Q: What surface does this nanobody cover on its target, hypoxanthine phosphoribosyltransferase from Bacteroidota? These are the starting sequences.

Target: MIKIKDKEFVPFISAEEIDIRLKALGAQISKDFKNDNPIIIGVLNGAFMFLSDLAKYLDIPTEISFMKVASYVGTDSKGEVTDLIGLESDLLNRRVIVVEDIIDTGLSMTHLLKTINTKNPKSVSVATLLYKPDALRYNVEVDYIGFEIENKFVVGYGLDYDGQGRNIPSIYQLK

Nanobody: QVQLQESGGGLVQAGGSLRLSCAASGNLSSFDVMGWYRQAPGKEREFVAAITSYGSTKYADSVKGRFTISRDNAKNTVYLQMNSLKPEDTAVYYCASYPRRYWGQGTQVTVSS

Structure prediction before any mutation:
Amino acid sequence: MIKIKDKEFVPFISAEEIDIRLKALGAQISKDFKNDNPIIIGVLNGAFMFLSDLAKYLDIPTEISFMKVASYVGTDSKGEVTDLIGLESDLLNRRVIVVEDIIDTGLSMTHLLKTINTKNPKSVSVATLLYKPDALRYNVEVDYIGFEIENKFVVGYGLDYDGQGRNIPSIYQLK
Amino acid sequence: QVQLQESGGGLVQAGGSLRLSCAASGNLSSFDVMGWYRQAPGKEREFVAAITSYGSTKYADSVKGRFTISRDNAKNTVYLQMNSLKPEDTAVYYCASYPRRYWGQGTQVTVSS
């Protein structure tokens, strides 16, 4: 059990479970993208640990990049400051894999995919460490899933509660 | 619908061996990772071993060199060969799968001293 501020969290998915699962995902992606030299884009901050560890199991040439979605969503007074930070790579005719920490409703991924598709990639695939199928509200095809989980709050392995817990090497769920 | 069915548990003397089996309903190749966990009375469930669809394995430090996990995709079955058993290995052993986290009902392993 760990405490972060006012919340208590219990062990859920161990670092060993994560490593074994990532080996399998890495092998699958390597097979599916053989000879394609995909560009792999991690969505900061949450996906940093997942992409970092997954990349060690990608047995093909790849380009690794990161991007961050602007932190305030829905403000119309600052439209020009809501741009994606770090997405400077030329995606034209590239096979793209977007890597997220968690997909629950699918709303943010829907918006992100629309933006990426304006860059005219050859294809866009979605990989996520965690997937909450019962929370899904938008039509998002998720191509690579680390773990399917129930609709419970989680921290660790890149995921935070109020800025804390991202560096925990395993996943904990709210008690 | 997916079901995982464990078998092969029982009572064994320290130093002995057991082989656990986990039969999956449906095609085992649909489950990227199959694993074994155990829970002793009053303890948290802990990882024992896992195997990927490509045959890569991982073991808890407490069982390395004594336990071997294997997979027969044609029979939809995952095995745990447990050698040199110790009283500390006494637990209910559960089979689990990923990415969809299914759990079996468990099979009791009791190692007498």

A: It covers one face of a helix, from Glu16 to about Ala27, and a neighbouring loop, Ile145 to Glu148. The patch mixes charged side chains with hydrophobic ones such as Ile20 and Phe147. Numbering runs sequentially along each chain, without an antibody scheme. Every structure and effect here comes from a model's prediction of the interface, with nothing measured in a lab. Each step edits the reference, the best design so far, and is compared with it.

Q: What does S56R do in the binder's CDR2?

A: It is expected to reduce affinity sharply. Ser56 only grazes the target's Lys23, and with arginine the model finds no reliable placement for the binder. A bulky positive side chain beside a lysine may be the trouble, though no new contacts are available to confirm that.

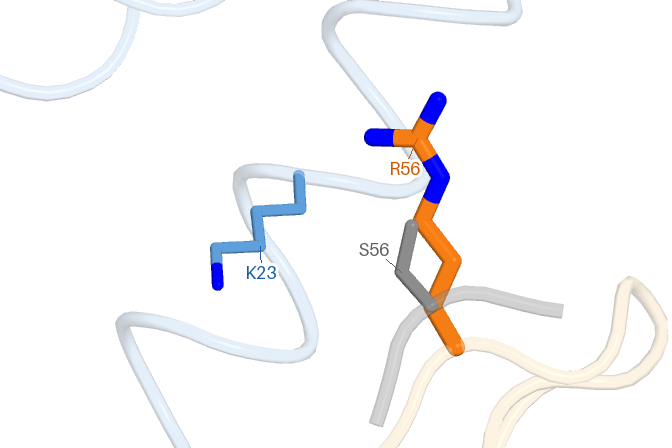
Close-up of S56R by the target's Lys23, with the old side chain gray, the new one orange and target residues blue. Each close-up shows one of several predicted models, with close polar atoms joined by dashes; the text counts only contacts that most of the models share.

Q: What about R100P, in CDR3?

A: A large drop in affinity is expected. Arg100 rests against the target's Glu148 and forms a salt bridge with it, whereas the proline variant has no trustworthy bound structure. Proline removes the charge and restricts the backbone, and either could matter.

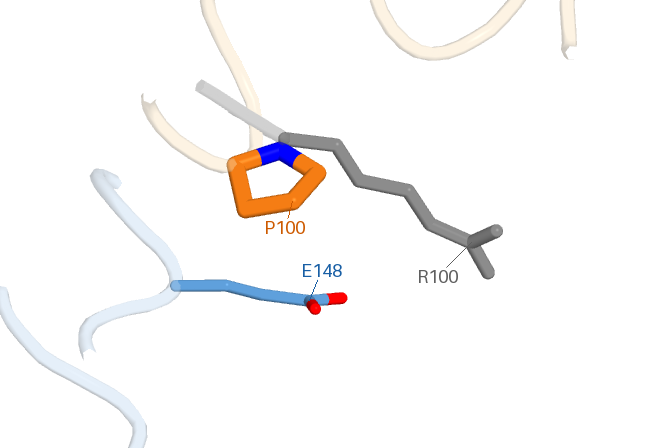
Close-up of R100P with the target's Glu148.

Q: How does F31Y fare in CDR1?

A: It is expected to enhance affinity greatly, and becomes the reference. Phe31 has no lasting contact with the target. Tyr31 lies against the helix at Ala27 and Gln28, and its backbone hydrogen-bonds to the target's Arg21. The binder's Phe47 also gains contact with Glu17, while its Asp32 loses both packing and a salt bridge with Arg21. The added hydroxyl may suit this partly polar surface and help the loop settle differently.

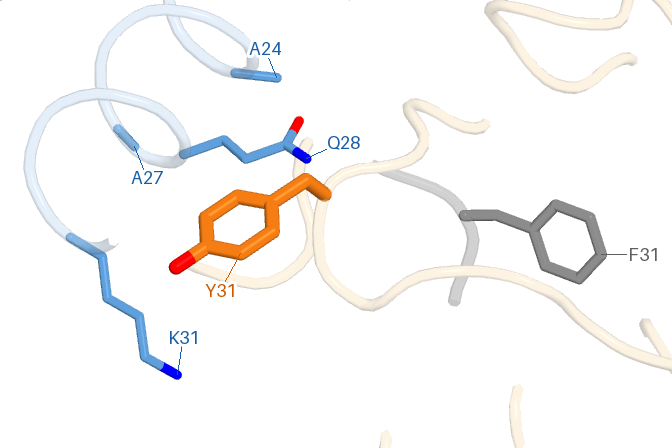
Close-up of F31Y, the old binder laid onto the new pose, with the target's Ala24, Ala27, Gln28 and Lys31.

Q: And Y98E, in CDR3?

A: This edit is expected to reduce affinity. Tyr98 hydrogen-bonds to the target's Glu17 and touches Phe147. Glutamate keeps the Phe147 contact but puts a negative charge beside Glu17, a likely source of repulsion. CDR1 shifts too: Ser30 gains a hydrogen bond to the target's Gln28, and Tyr31 trades Ala27 for packing against Arg21 and Leu25.

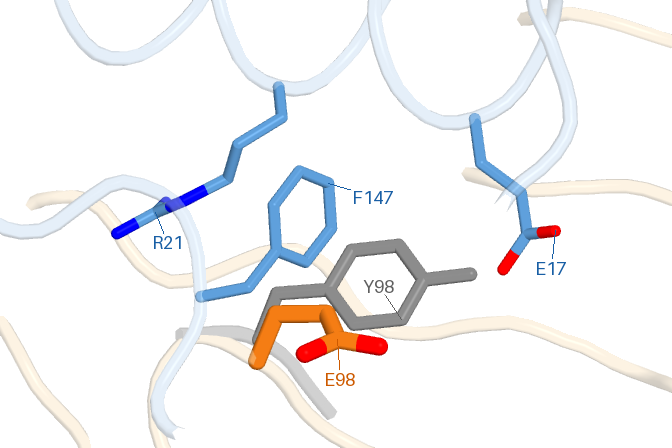
Close-up of Y98E with the target's Glu17, Arg21 and Phe147.

Q: What happens with R100N?

A: Affinity is expected to fall. Asn100 still reaches the target's Glu148, but a hydrogen bond replaces arginine's salt bridge and packing. A short, neutral amide seems only a partial substitute for a long, positive side chain.

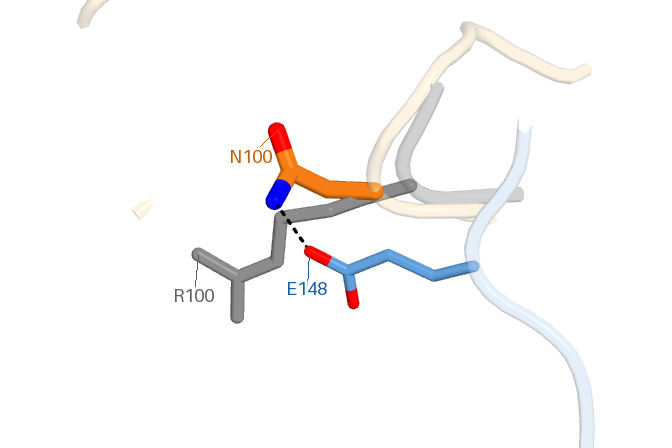
Close-up of R100N with the target's Glu148.

Q: Next door in CDR3, what does R101K do?

A: The swap is expected to reduce affinity. Arg101 forms a salt bridge with the target's Glu17, while Lys101 holds no consistent contact. Both are positive, so arginine's longer reach and broad hydrogen-bonding tip probably make the difference.

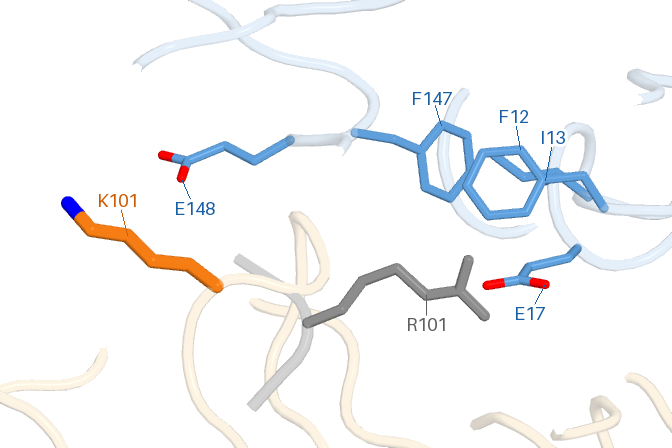
Close-up of R101K with the target's Phe12, Ile13, Glu17, Phe147 and Glu148.

Q: How about R100W?

A: It is expected to reduce affinity substantially. Trp100 leaves the target's Glu148 and settles against Phe12, Ile13 and Phe147. The binder's Arg101 switches its salt bridge from Glu17 to Glu148, Pro99 trades Arg21 for Phe147, and Tyr31 loses its hydrogen bond to Arg21. The new hydrophobic contacts apparently cannot repay the disruption of these links to the helix.

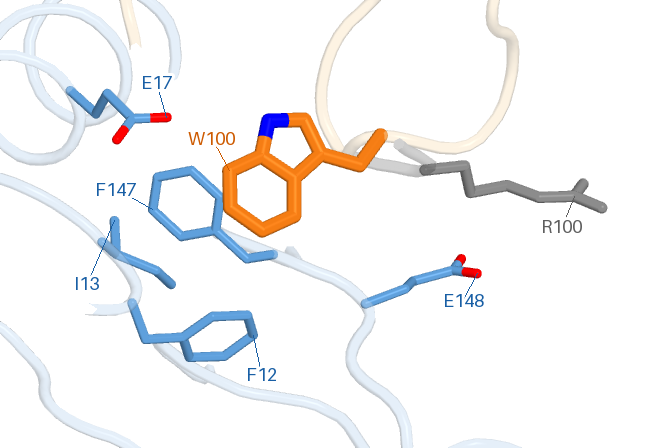
Close-up of R100W with the target's Phe12, Ile13, Glu17, Phe147 and Glu148.

Q: What comes of P99V, in the same loop?

A: A steep loss of affinity is expected. Pro99 nestles against the target's Arg21 and Ile145 and makes a backbone-to-backbone hydrogen bond with Glu148. With valine, the model cannot place the binder convincingly. Valine is also hydrophobic, so proline's ring may matter for holding CDR3 in shape.

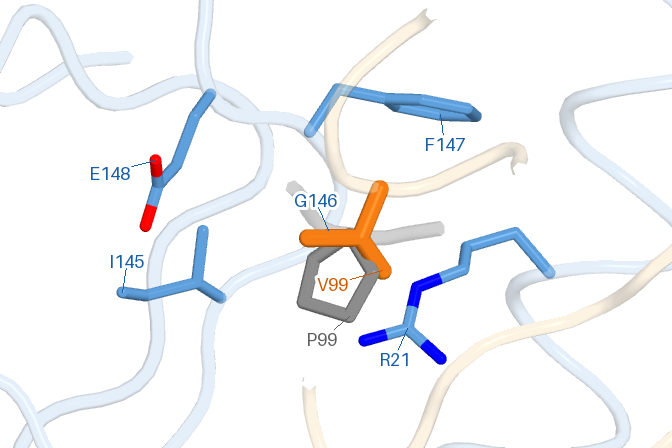
Close-up of P99V with the target's Arg21, Ile145, Gly146, Phe147 and Glu148.

Q: Back in CDR2, what is the effect of Y54K?

A: Affinity is expected to stay about the same, so the reference is unchanged. Tyr54 hydrogen-bonds to the backbone of the target's Lys23 and touches Ala27. Lys54 keeps neither contact, but the binder's Ser56 now packs against Lys23 and hydrogen-bonds to it. Either that compensates or the tyrosine contributes little.

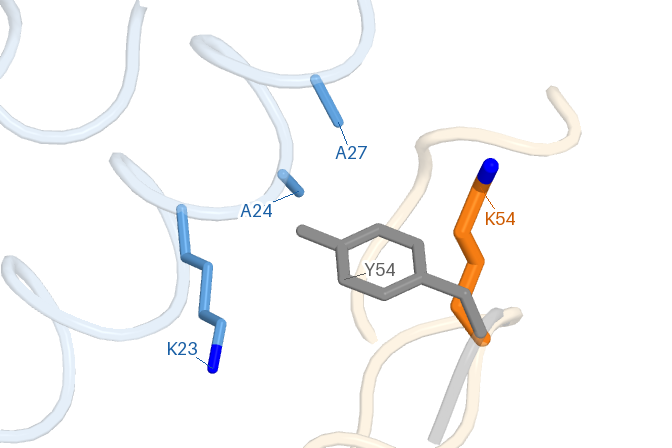
Close-up of Y54K with the target's Lys23, Ala24 and Ala27.

Q: What does the step with Y98T show?

A: Threonine is expected to enhance affinity, and the edit is carried forward. Thr98 keeps the contact with the target's Phe147 and gives up tyrosine's hydrogen bond to Glu17, so that bond appears dispensable. A compact, uncharged side chain may fit here more easily, though the contacts alone do not explain the gain.

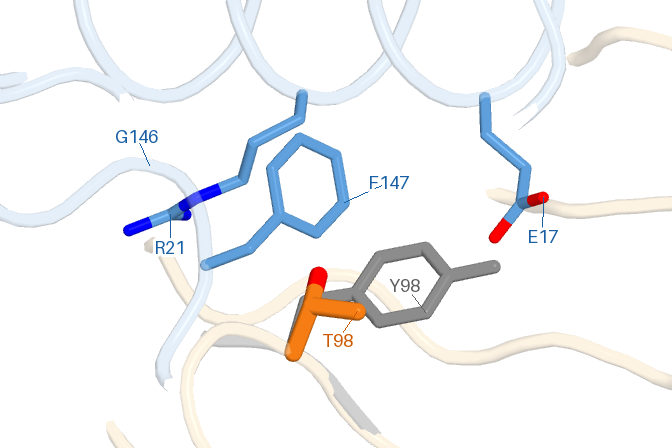
Close-up of Y98T with the target's Glu17, Arg21, Gly146 and Phe147.

Q: And V33I, in CDR1?

A: It is expected to reduce affinity by a wide margin. Val33 sits against the target's Ile20 and Arg21, and Ile33 keeps both while adding Ala24. The binder's Ser56 and Thr98 also pick up contacts, with Lys23 and Arg21 respectively. None of this accounts for the loss, but the extra carbon may crowd a snug site.

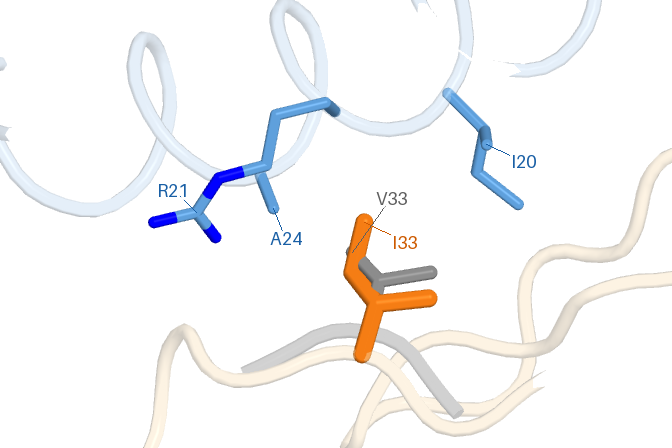
Close-up of V33I with the target's Ile20, Arg21 and Ala24.

Q: Where does T98G lead?

A: To a large expected reduction in affinity. Thr98 leans on the target's Phe147, and the glycine variant yields no dependable complex. Removing the side chain probably sacrifices that packing and loosens CDR3.

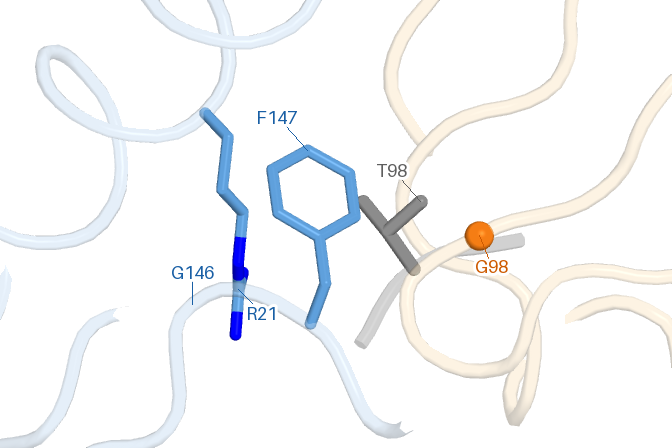
Close-up of T98G with the target's Arg21, Gly146 and Phe147.

Q: What about K58N, in CDR2?

A: This edit is expected to enhance affinity, and it joins the reference. Lys58 lies across the target's Glu16, Asp19 and Ile20, with a salt bridge to Asp19. Asn58 lets go of Asp19, stays against Glu16 and Ile20, and hydrogen-bonds to the backbone of Glu16. A short amide fixed to the main chain may be worth more than a flexible lysine's salt bridge.

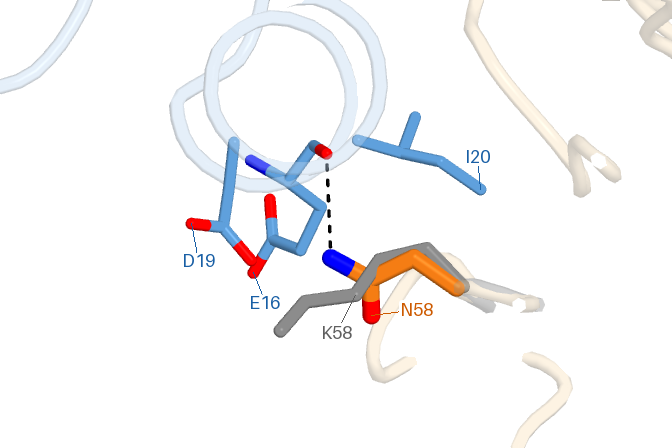
Close-up of K58N with the target's Glu16, Asp19 and Ile20.

Q: What happens if Y31F restores the original CDR1 residue?

A: Affinity is expected to drop markedly. Tyr31's packing against the target's Ala27 and Gln28 disappears, along with its backbone hydrogen bond to Arg21, and Phe31 finds no stable partner. The binder's Asp32 regains its packing and salt bridge with Arg21, and Thr98 touches Arg21 too, without making up the loss. This mirrors the F31Y step, although the contacts show no hydrogen bond from the hydroxyl itself.

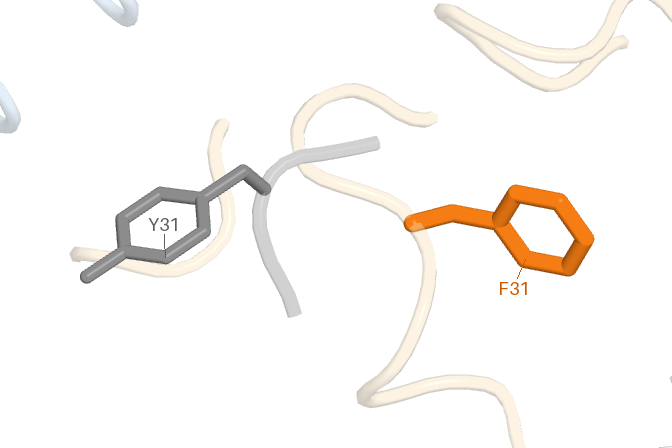
Close-up of Y31F, the old binder laid onto the new pose, with no target residue near enough to draw.

Q: And Y54H, in CDR2?

A: It is expected to leave affinity essentially unchanged, and the reference keeps its tyrosine. His54 loses the hydrogen bond to the backbone of the target's Lys23 and the contact with Ala27, with nothing gained elsewhere. Together with Y54K, this suggests those contacts count for little.

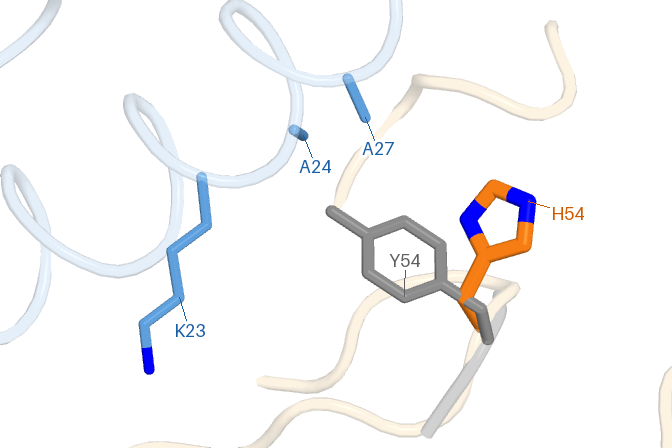
Close-up of Y54H with the target's Lys23, Ala24 and Ala27.

Q: Which design comes out best overall?

A: The one carrying F31Y+K58N+Y98T. It is expected to bind far more strongly than the starting nanobody, and its interface is modelled with confidence.

Its sequence is: QVQLQESGGGLVQAGGSLRLSCAASGNLSSYDVMGWYRQAPGKEREFVAAITSYGSTNYADSVKGRFTISRDNAKNTVYLQMNSLKPEDTAVYYCASTPRRYWGQGTQVTVSS

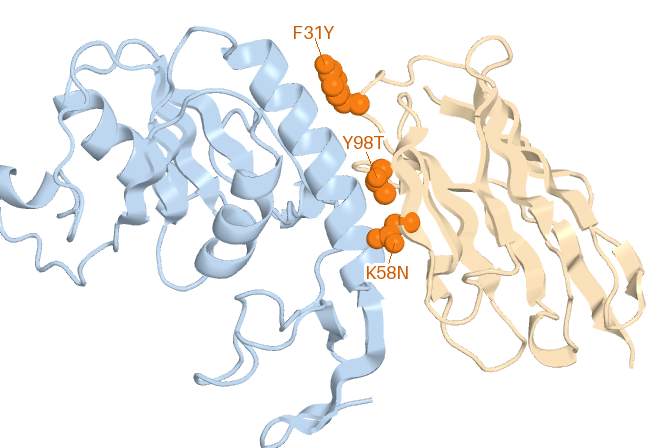
The whole final complex, with the target pale blue, the binder pale orange and the side chains that differ from the start as orange spheres.

Q: So what does this target want from a binder?

A: Along the helix, the predictions favor tyrosine at binder position 31 against Ala27 and Gln28, valine at 33 against Ile20 and Arg21, and asparagine at 58 to reach the backbone of Glu16. The binder's Tyr37, Phe47, Ala50 and Thr52 also touch this helix, but no step tests them. Position 54 tolerates both replacements tried.

In CDR3, they favor a small, uncharged side chain such as threonine at 98 against the target's Phe147, and proline at 99 against Arg21 and Ile145. Arginines at 100 and 101 pair with the target's Glu148 and Glu17 respectively.

They disfavor phenylalanine at 31, extra bulk at 33, arginine at 56, a negative charge or no side chain at 98, and every replacement tried at 99 to 101, even lysine for arginine. Extra contacts do not guarantee better predicted binding, so the fit of each side chain appears to matter more than how much it touches.